Side-chain swaps in a nanobody against a bacterial carbon-monoxide dehydrogenase small subunit

Target, the carbon-monoxide dehydrogenase small subunit: MLLNCSINGIKRTLLIEPHEYLTETLRKAGFTSVKRGCDTGVCGLCTVLANGKPILSCSTLSIRCEGKFIETIEAYGEKAEKFSKFMGEEGADQCGFCSPGFTLTVIGMLKELENPTDNEILHYLNGTLCRCTGYASQLRAIKKFMESEKNNENRF

Starting nanobody, numbered sequentially along the chain: EVQLLESGGGLVQPGGSLRLSCAASGRVFDIDSMAWFRQAPGKERELVSEIYSGGRTKYADSVKGRFTISRDNSKNTLYLQMNSLKPEDTAVYYCNAYNRWYSPPLDYWGQGTLVTVSS

Co-folded model of the target and the binder:
Amino acid sequence: MLLNCSINGIKRTLLIEPHEYLTETLRKAGFTSVKRGCDTGVCGLCTVLANGKPILSCSTLSIRCEGKFIETIEAYGEKAEKFSKFMGEEGADQCGFCSPGFTLTVIGMLKELENPTDNEILHYLNGTLCRCTGYASQLRAIKKFMESEKNNENRF
Amino acid sequence: EVQLLESGGGLVQPGGSLRLSCAASGRVFDIDSMAWFRQAPGKERELVSEIYSGGRTKYADSVKGRFTISRDNSKNTLYLQMNSLKPEDTAVYYCNAYNRWYSPPLDYWGQGTLVTVSS
């Protein structure tokens, strides 16, 4: 059957099986940054954005994405690299938690929430923050990223 | 893709008022900010005013106190209320929608609407 969607700004018509999950569809289309780490949705490796909001591609049927705008980490290359550097500076990447999926979740949050408070950040990211490095290091990295983006925002 | 359609331009006397509108359609969820730019004959396009998704606004010094930018999110429509118009405000006014998150950032532009301030 055919799926009509947009991937990273490009309209696509994809041949899919009726019960195919979005992870498989995206990987077959060449977006191998999207990974299946688990089938329960707790690892976050399969996270993509759908119409600007983070979703788990490993638990989303591809047919449900008809007419949607899907984004993988490739759409956010420079932003993703900058965030990864802040995660490294704060020591928040030591347990392998800094994934394309987490990065996309953070970007999706910042597109939705303007100047979120610490509590709003923690609420949005509920269950995705790494306890091994403590919430403080991830939060520090996110706040450094927010401040850096704010400094580059001015077009006047 | 985002499509932008401006309206409301025209001829007005100095000291008069106009309200510009810009209807946005398409991937409107992806817009980080919207803005009005203007380009006078023989000049470079300049940023007039900007409004962010959270409602924060900025204005060029030349229009502060005279122009008001606003946005109706339910209609995906951007407005520019222009008061106390001066001949220097004569320009083609362009609606802009901006996504700063992509690499590279994306700009979307309308076709423009002419504002002429003349006695």

Nothing was measured in a lab; every structure and every effect described here was computed.

The first candidate paired F29I in CDR1 with Y98L in CDR3. F29 had rested against target N51 and F69, and Y98 against target R155. The calculation was indifferent to the pair, so the starting design remained the reference. I29 made no lasting contact, while L98 still lay against R155. Contacts gained elsewhere, including a hydrogen bond from binder Y52 to the target E153 backbone, may have offset the losses.

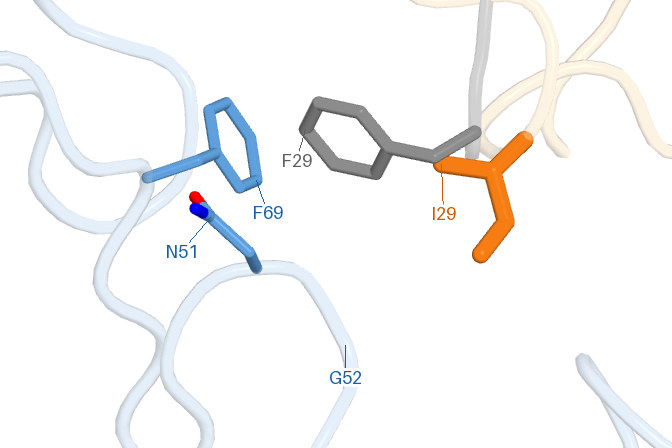
F29I beside target N51, G52 and F69, with the old side chain gray, the new one orange and target residues blue. Here and below, any dashes link polar atoms that lie close in one sampled model; the text follows the consensus of the predictions, so the two can differ.

Next came Y59F, at a CDR2 residue that only grazed target F156. No real change was predicted, and the reference stood. F59 grazed the same residue, suggesting that the hydroxyl had contributed little.

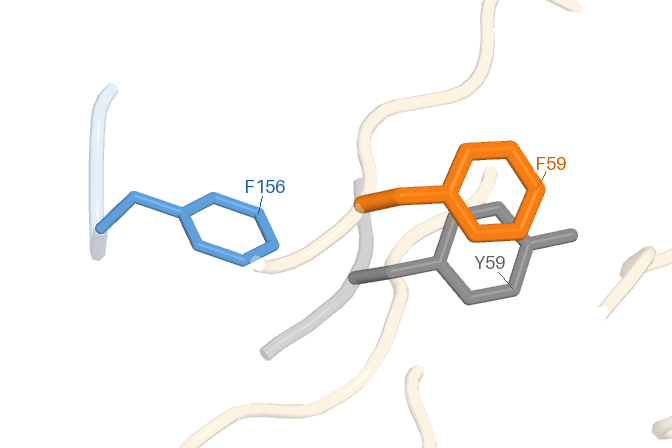
Y59F near target F156.

The third candidate combined D30F and I31P in CDR1 with R100N in CDR3. D30 had formed a salt bridge with target K111 but sat near the like-charged target E71. I31 had no stable partner, and R100 paired with target E149. This set was favored by the calculation and became the reference. The pose shifted, and F30 took over the packing on target N51 and F69 from F29. P31 had no regular contact, and N100 only brushed the target. Trading a partly repelled acid for a ring beside F69 plausibly helped, though no swap was tested alone.

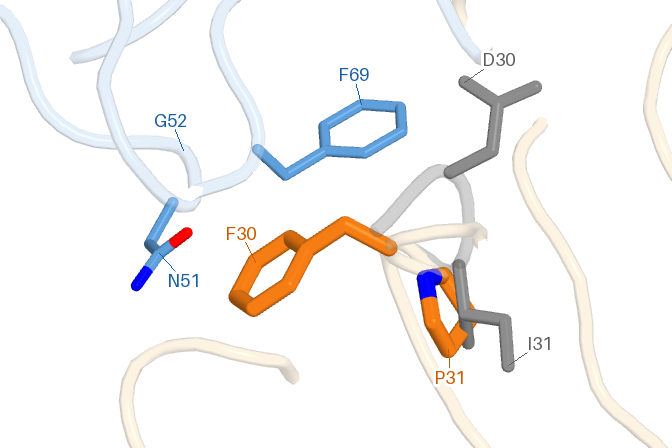
D30F and I31P with target N51, G52 and F69, the old binder laid onto the new pose.

Y98F and Y102G followed, both in CDR3. Y98 lay along target R155, while Y102 hydrogen-bonded to target E71 and leaned on A75 and Y76. The pair was expected to hurt and was dropped. F98 kept its contact, but G102 hardly reached the target, and neighboring binder W101 lost its packing on target I107 and K79. The missing side chain at 102 seemed the likelier cause.

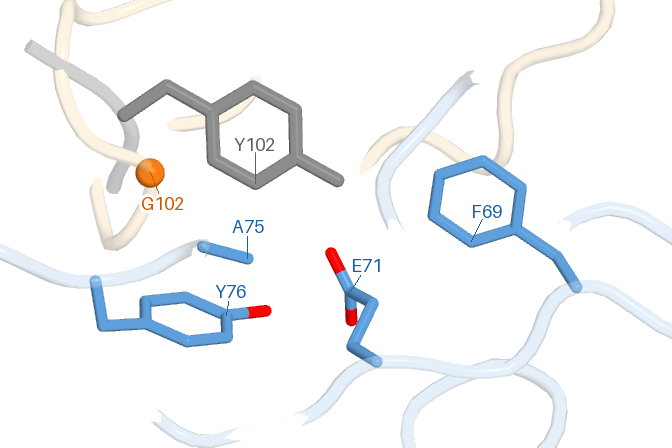
Y102G with target F69, E71, A75 and Y76.

In the fifth candidate, V28D in CDR1 accompanied L106E in CDR3. V28 had packed against target K11 and F69; L106 had no persistent contact. The calculation favored the result, making it the reference. D28 preserved that packing and added a hydrogen bond to target S6 and a salt bridge to K11, while E106 stayed unengaged. An acid suits a spot flanked by a hydroxyl and a lysine, although the two effects were not separated.

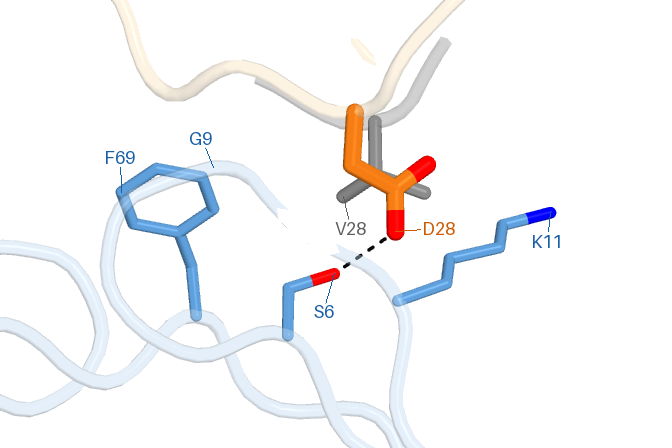
V28D among target S6, G9, K11 and F69.

D28I and N100R were then tried together. D28 held its polar links to target S6 and K11, and N100 hydrogen-bonded to the target N152 backbone. This candidate was disfavored and set aside. I28 packed in the same place but could form neither polar link. R100 gained salt bridges to target E114 and E153, while binder F37 and L47 lost contact with target R155. The new charge pairs apparently did not repay the losses.

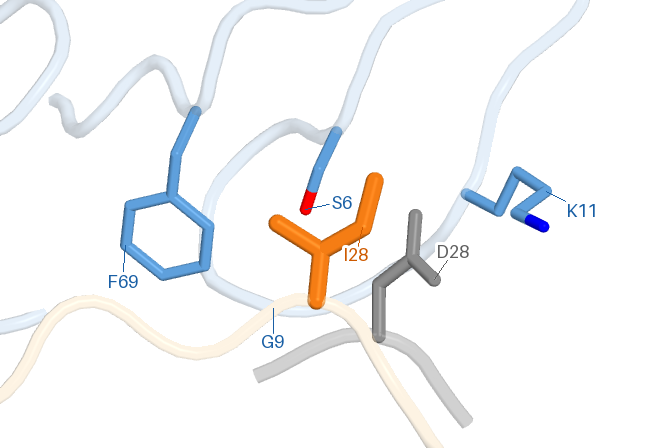
D28I among target S6, G9, K11 and F69.

The seventh candidate carried Y52S and K58M in CDR2 and N96L in CDR3. Y52 had hydrogen-bonded to the target E153 backbone, K58 had paired with target E114 and touched F156, and N96 had hydrogen-bonded to target R155. The swaps were expected to hurt badly and were discarded. No reliable pose emerged. Stripping polar partners from a charged surface was a plausible cause, but no single swap could be blamed.

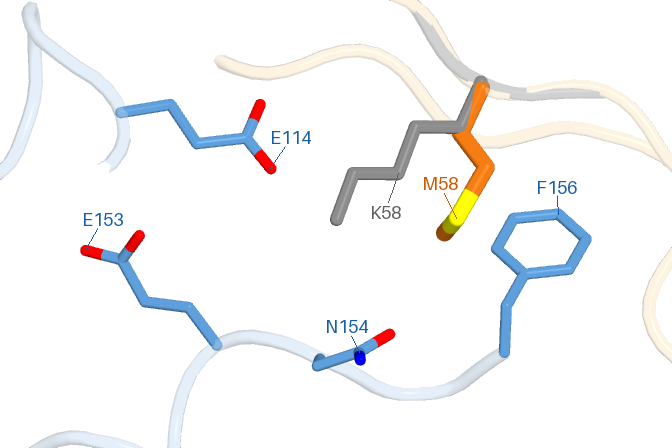
K58M with target E114, E153, N154 and F156, the variant laid onto the earlier design's pose.

F29L was tested alone, at a position that by now only skimmed target F69. The calculation disfavored it, and F29 stayed. L29 skimmed F69 too, and binder N100 lost its packing on target N152. The local contacts did not explain the decline.

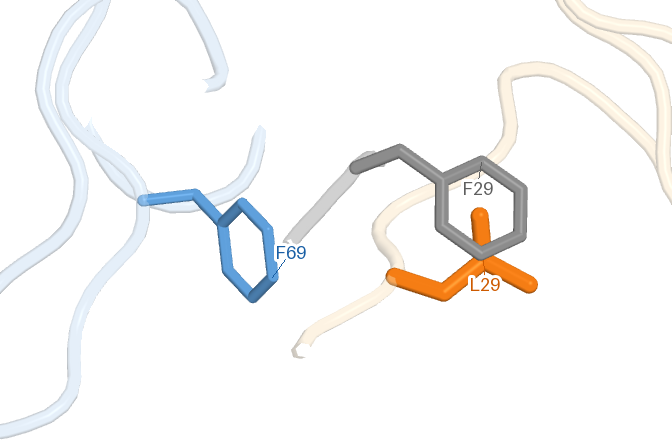
F29L near target F69.

The ninth candidate joined F29S, R56Y and Y98P. F29 had little contact, R56 in CDR2 formed a salt bridge with target E114, and Y98 lay against target R155. Strongly disfavored, the set was not kept. The model could not place this nanobody with confidence. Tyrosine cannot replace the charge of R56, and proline may have distorted the base of CDR3, but these remained guesses.

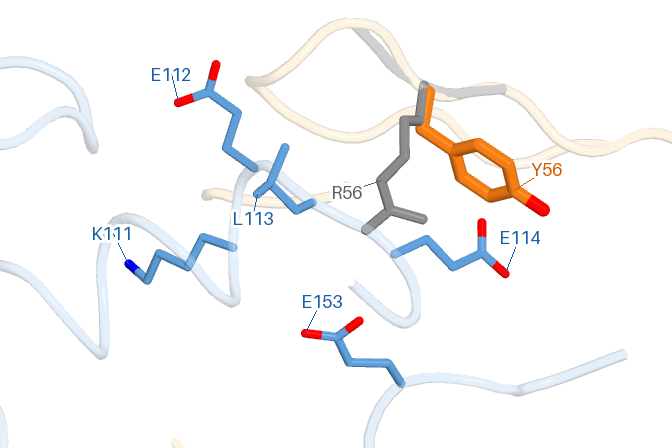
R56Y with target K111, E112, L113, E114 and E153, the variant laid onto the earlier design's pose.

Y102N came next, changing only the tyrosine that bonded to target E71 and covered A75 and Y76. It was expected to hurt severely, and the reference was retained. No dependable pose was found. Asparagine can donate a hydrogen bond, but it probably lacked the reach and broad face needed to serve both E71 and the helix.

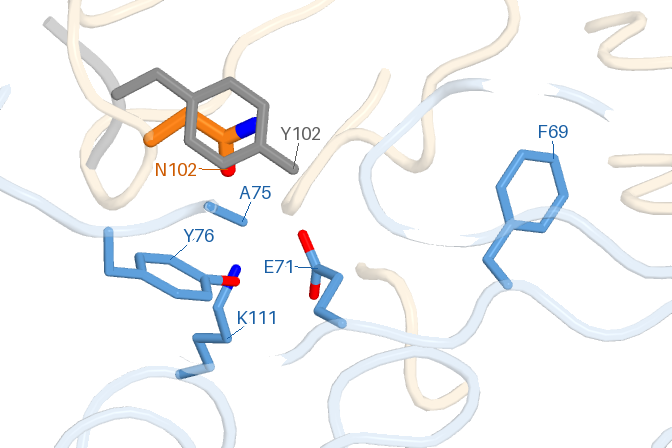
Y102N with target F69, E71, A75, Y76 and K111.

The eleventh candidate put D28T alongside F29L. D28 had engaged target S6, K11 and F69, whereas F29 just brushed F69. The calculation disfavored the pair, which went no further. T28 kept only the F69 contact, and L29 remained marginal. Losing the acid may have mattered, but F29L had already been disfavored alone.

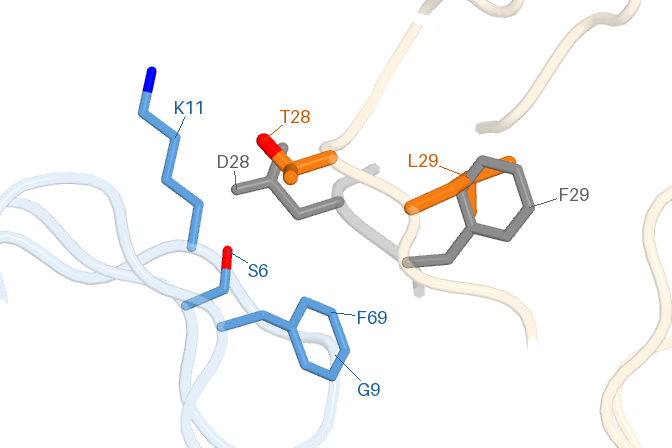
D28T and F29L with target S6, G9, K11 and F69.

D32N then altered a CDR1 aspartate that lay at the edge of contact with target K111. It was strongly favored and became the reference. N32 itself had no steady partner. However, binder R27 now hydrogen-bonded to the target N8 backbone and rested on G9, and D28 formed a backbone hydrogen bond with G9. The salt bridges from D28 to target K11 and from K58 to target E114 disappeared. The benefit was probably indirect, perhaps from CDR1 settling against the target's loop.

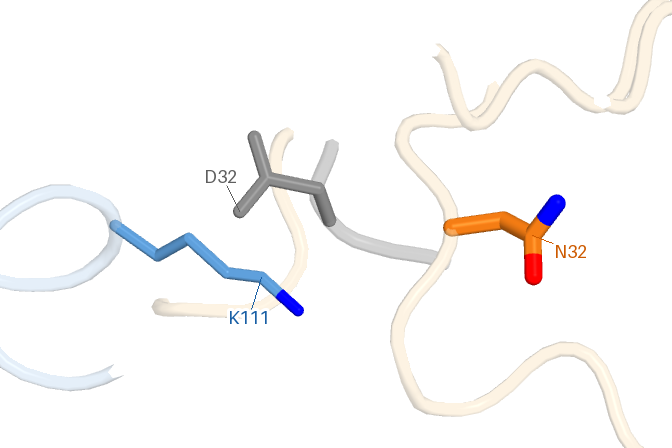
D32N near target K111.

The thirteenth candidate made three CDR3 swaps: N96F, Y102M and S103P. N96 had bonded to target R155, Y102 had engaged target E71, A75 and Y76, and S103 had hydrogen-bonded to the backbone of target A75, G77 and E78. This combination was heavily disfavored and abandoned. Its pose was too uncertain to read. Each swap removed hydrogen-bonding groups, including the backbone NH that proline lacks, so any of them could have contributed.

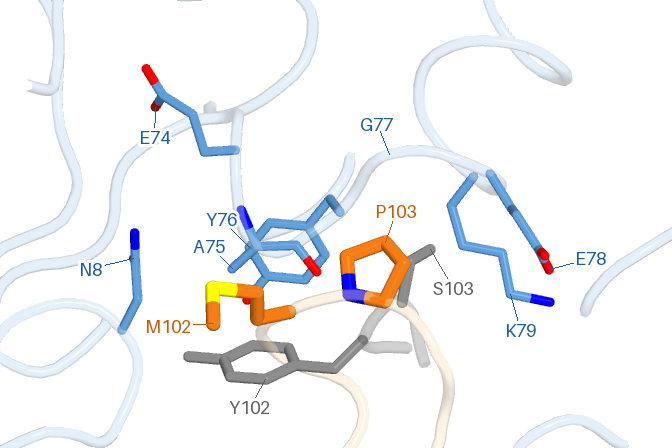
Y102M and S103P with target N8, E74, A75, Y76, G77, E78 and K79, the variant laid onto the earlier design's pose.

Y52S was next paired with P105R in CDR3. Y52 had lain on target E153 and bonded to its backbone; P105 had no regular partner. The predicted effect was neutral, leaving the reference in place. Neither new residue held a contact, though binder R56 gained a hydrogen bond to the target E112 backbone. Y52 thus looked dispensable, which cast more suspicion on K58M and N96L in the seventh candidate.

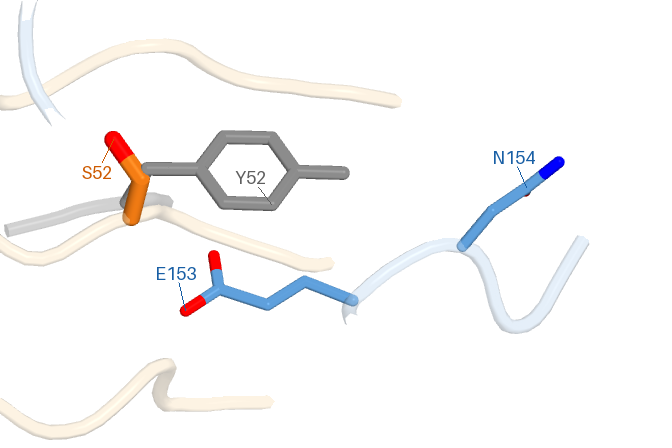
Y52S near target E153 and N154.

Y52L and Y98R replaced the tyrosines lying on target E153 and R155, respectively. The calculation strongly disfavored them, and neither was adopted. L52 packed on target E112 and E114, R98 put a positive charge beside R155, and binder R27 and D28 lost their links to the target N8 and G9 loop. Repulsion between the arginines was a likely contributor, though leucine among acids may also have cost something.

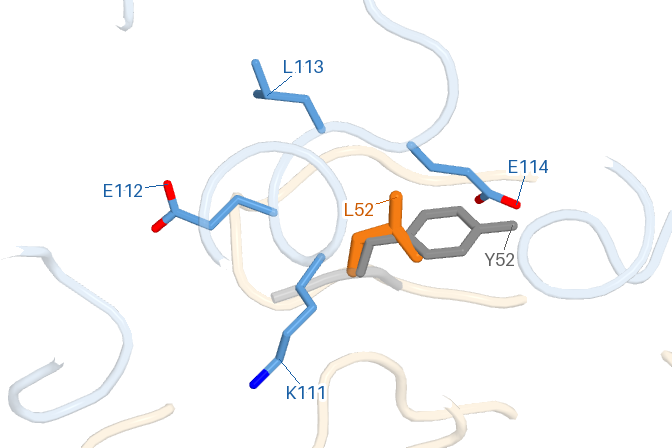
Y52L with target K111, E112, L113 and E114, the old binder laid onto the new pose.

The twelfth candidate was the best overall, carrying V28D, D30F, I31P, D32N, R100N and L106E. The calculation favored it far above the start and gave it a confident interface.

Final nanobody: EVQLLESGGGLVQPGGSLRLSCAASGRDFFPNSMAWFRQAPGKERELVSEIYSGGRTKYADSVKGRFTISRDNSKNTLYLQMNSLKPEDTAVYYCNAYNNWYSPPEDYWGQGTLVTVSS

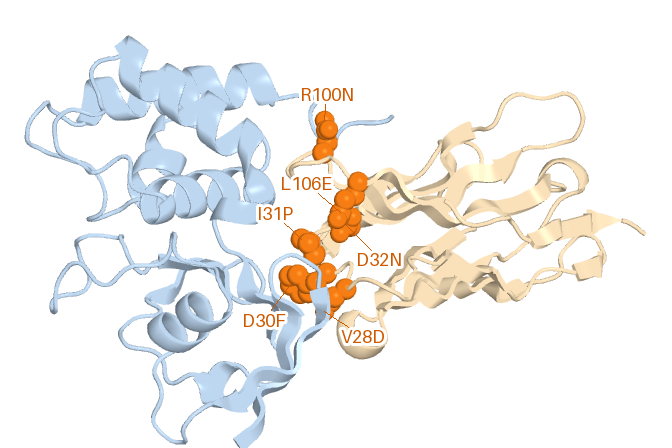
The final complex, target pale blue and nanobody pale orange, with side chains that differ from the start as orange spheres.

Against this target, the predictions favored an aromatic core in CDR3. Y102 spanned target E71, A75 and Y76, and every candidate replacing it fared worse. W101 lay against target Y76, I107, L110, K111 and F145, though it was never swapped. S103 bonded to the nearby target backbone.

In CDR1, the favored designs had aspartate at 28 by target S6 and K11, phenylalanine at 30 and proline at 31 against target F69, and neutral asparagine at 32, the clearest single gain. Position 29 was best left as phenylalanine.

At the target's tail, R155 was surrounded by binder E50, polar N96 and the uncharged side chains of F37, L47 and Y98. Binder R56 paired with target E114, and N100 met target N152. The predictions argued against shrinking Y102, placing a positive charge beside R155, or removing several polar partners at once, and extra salt bridges did not by themselves mark a better design.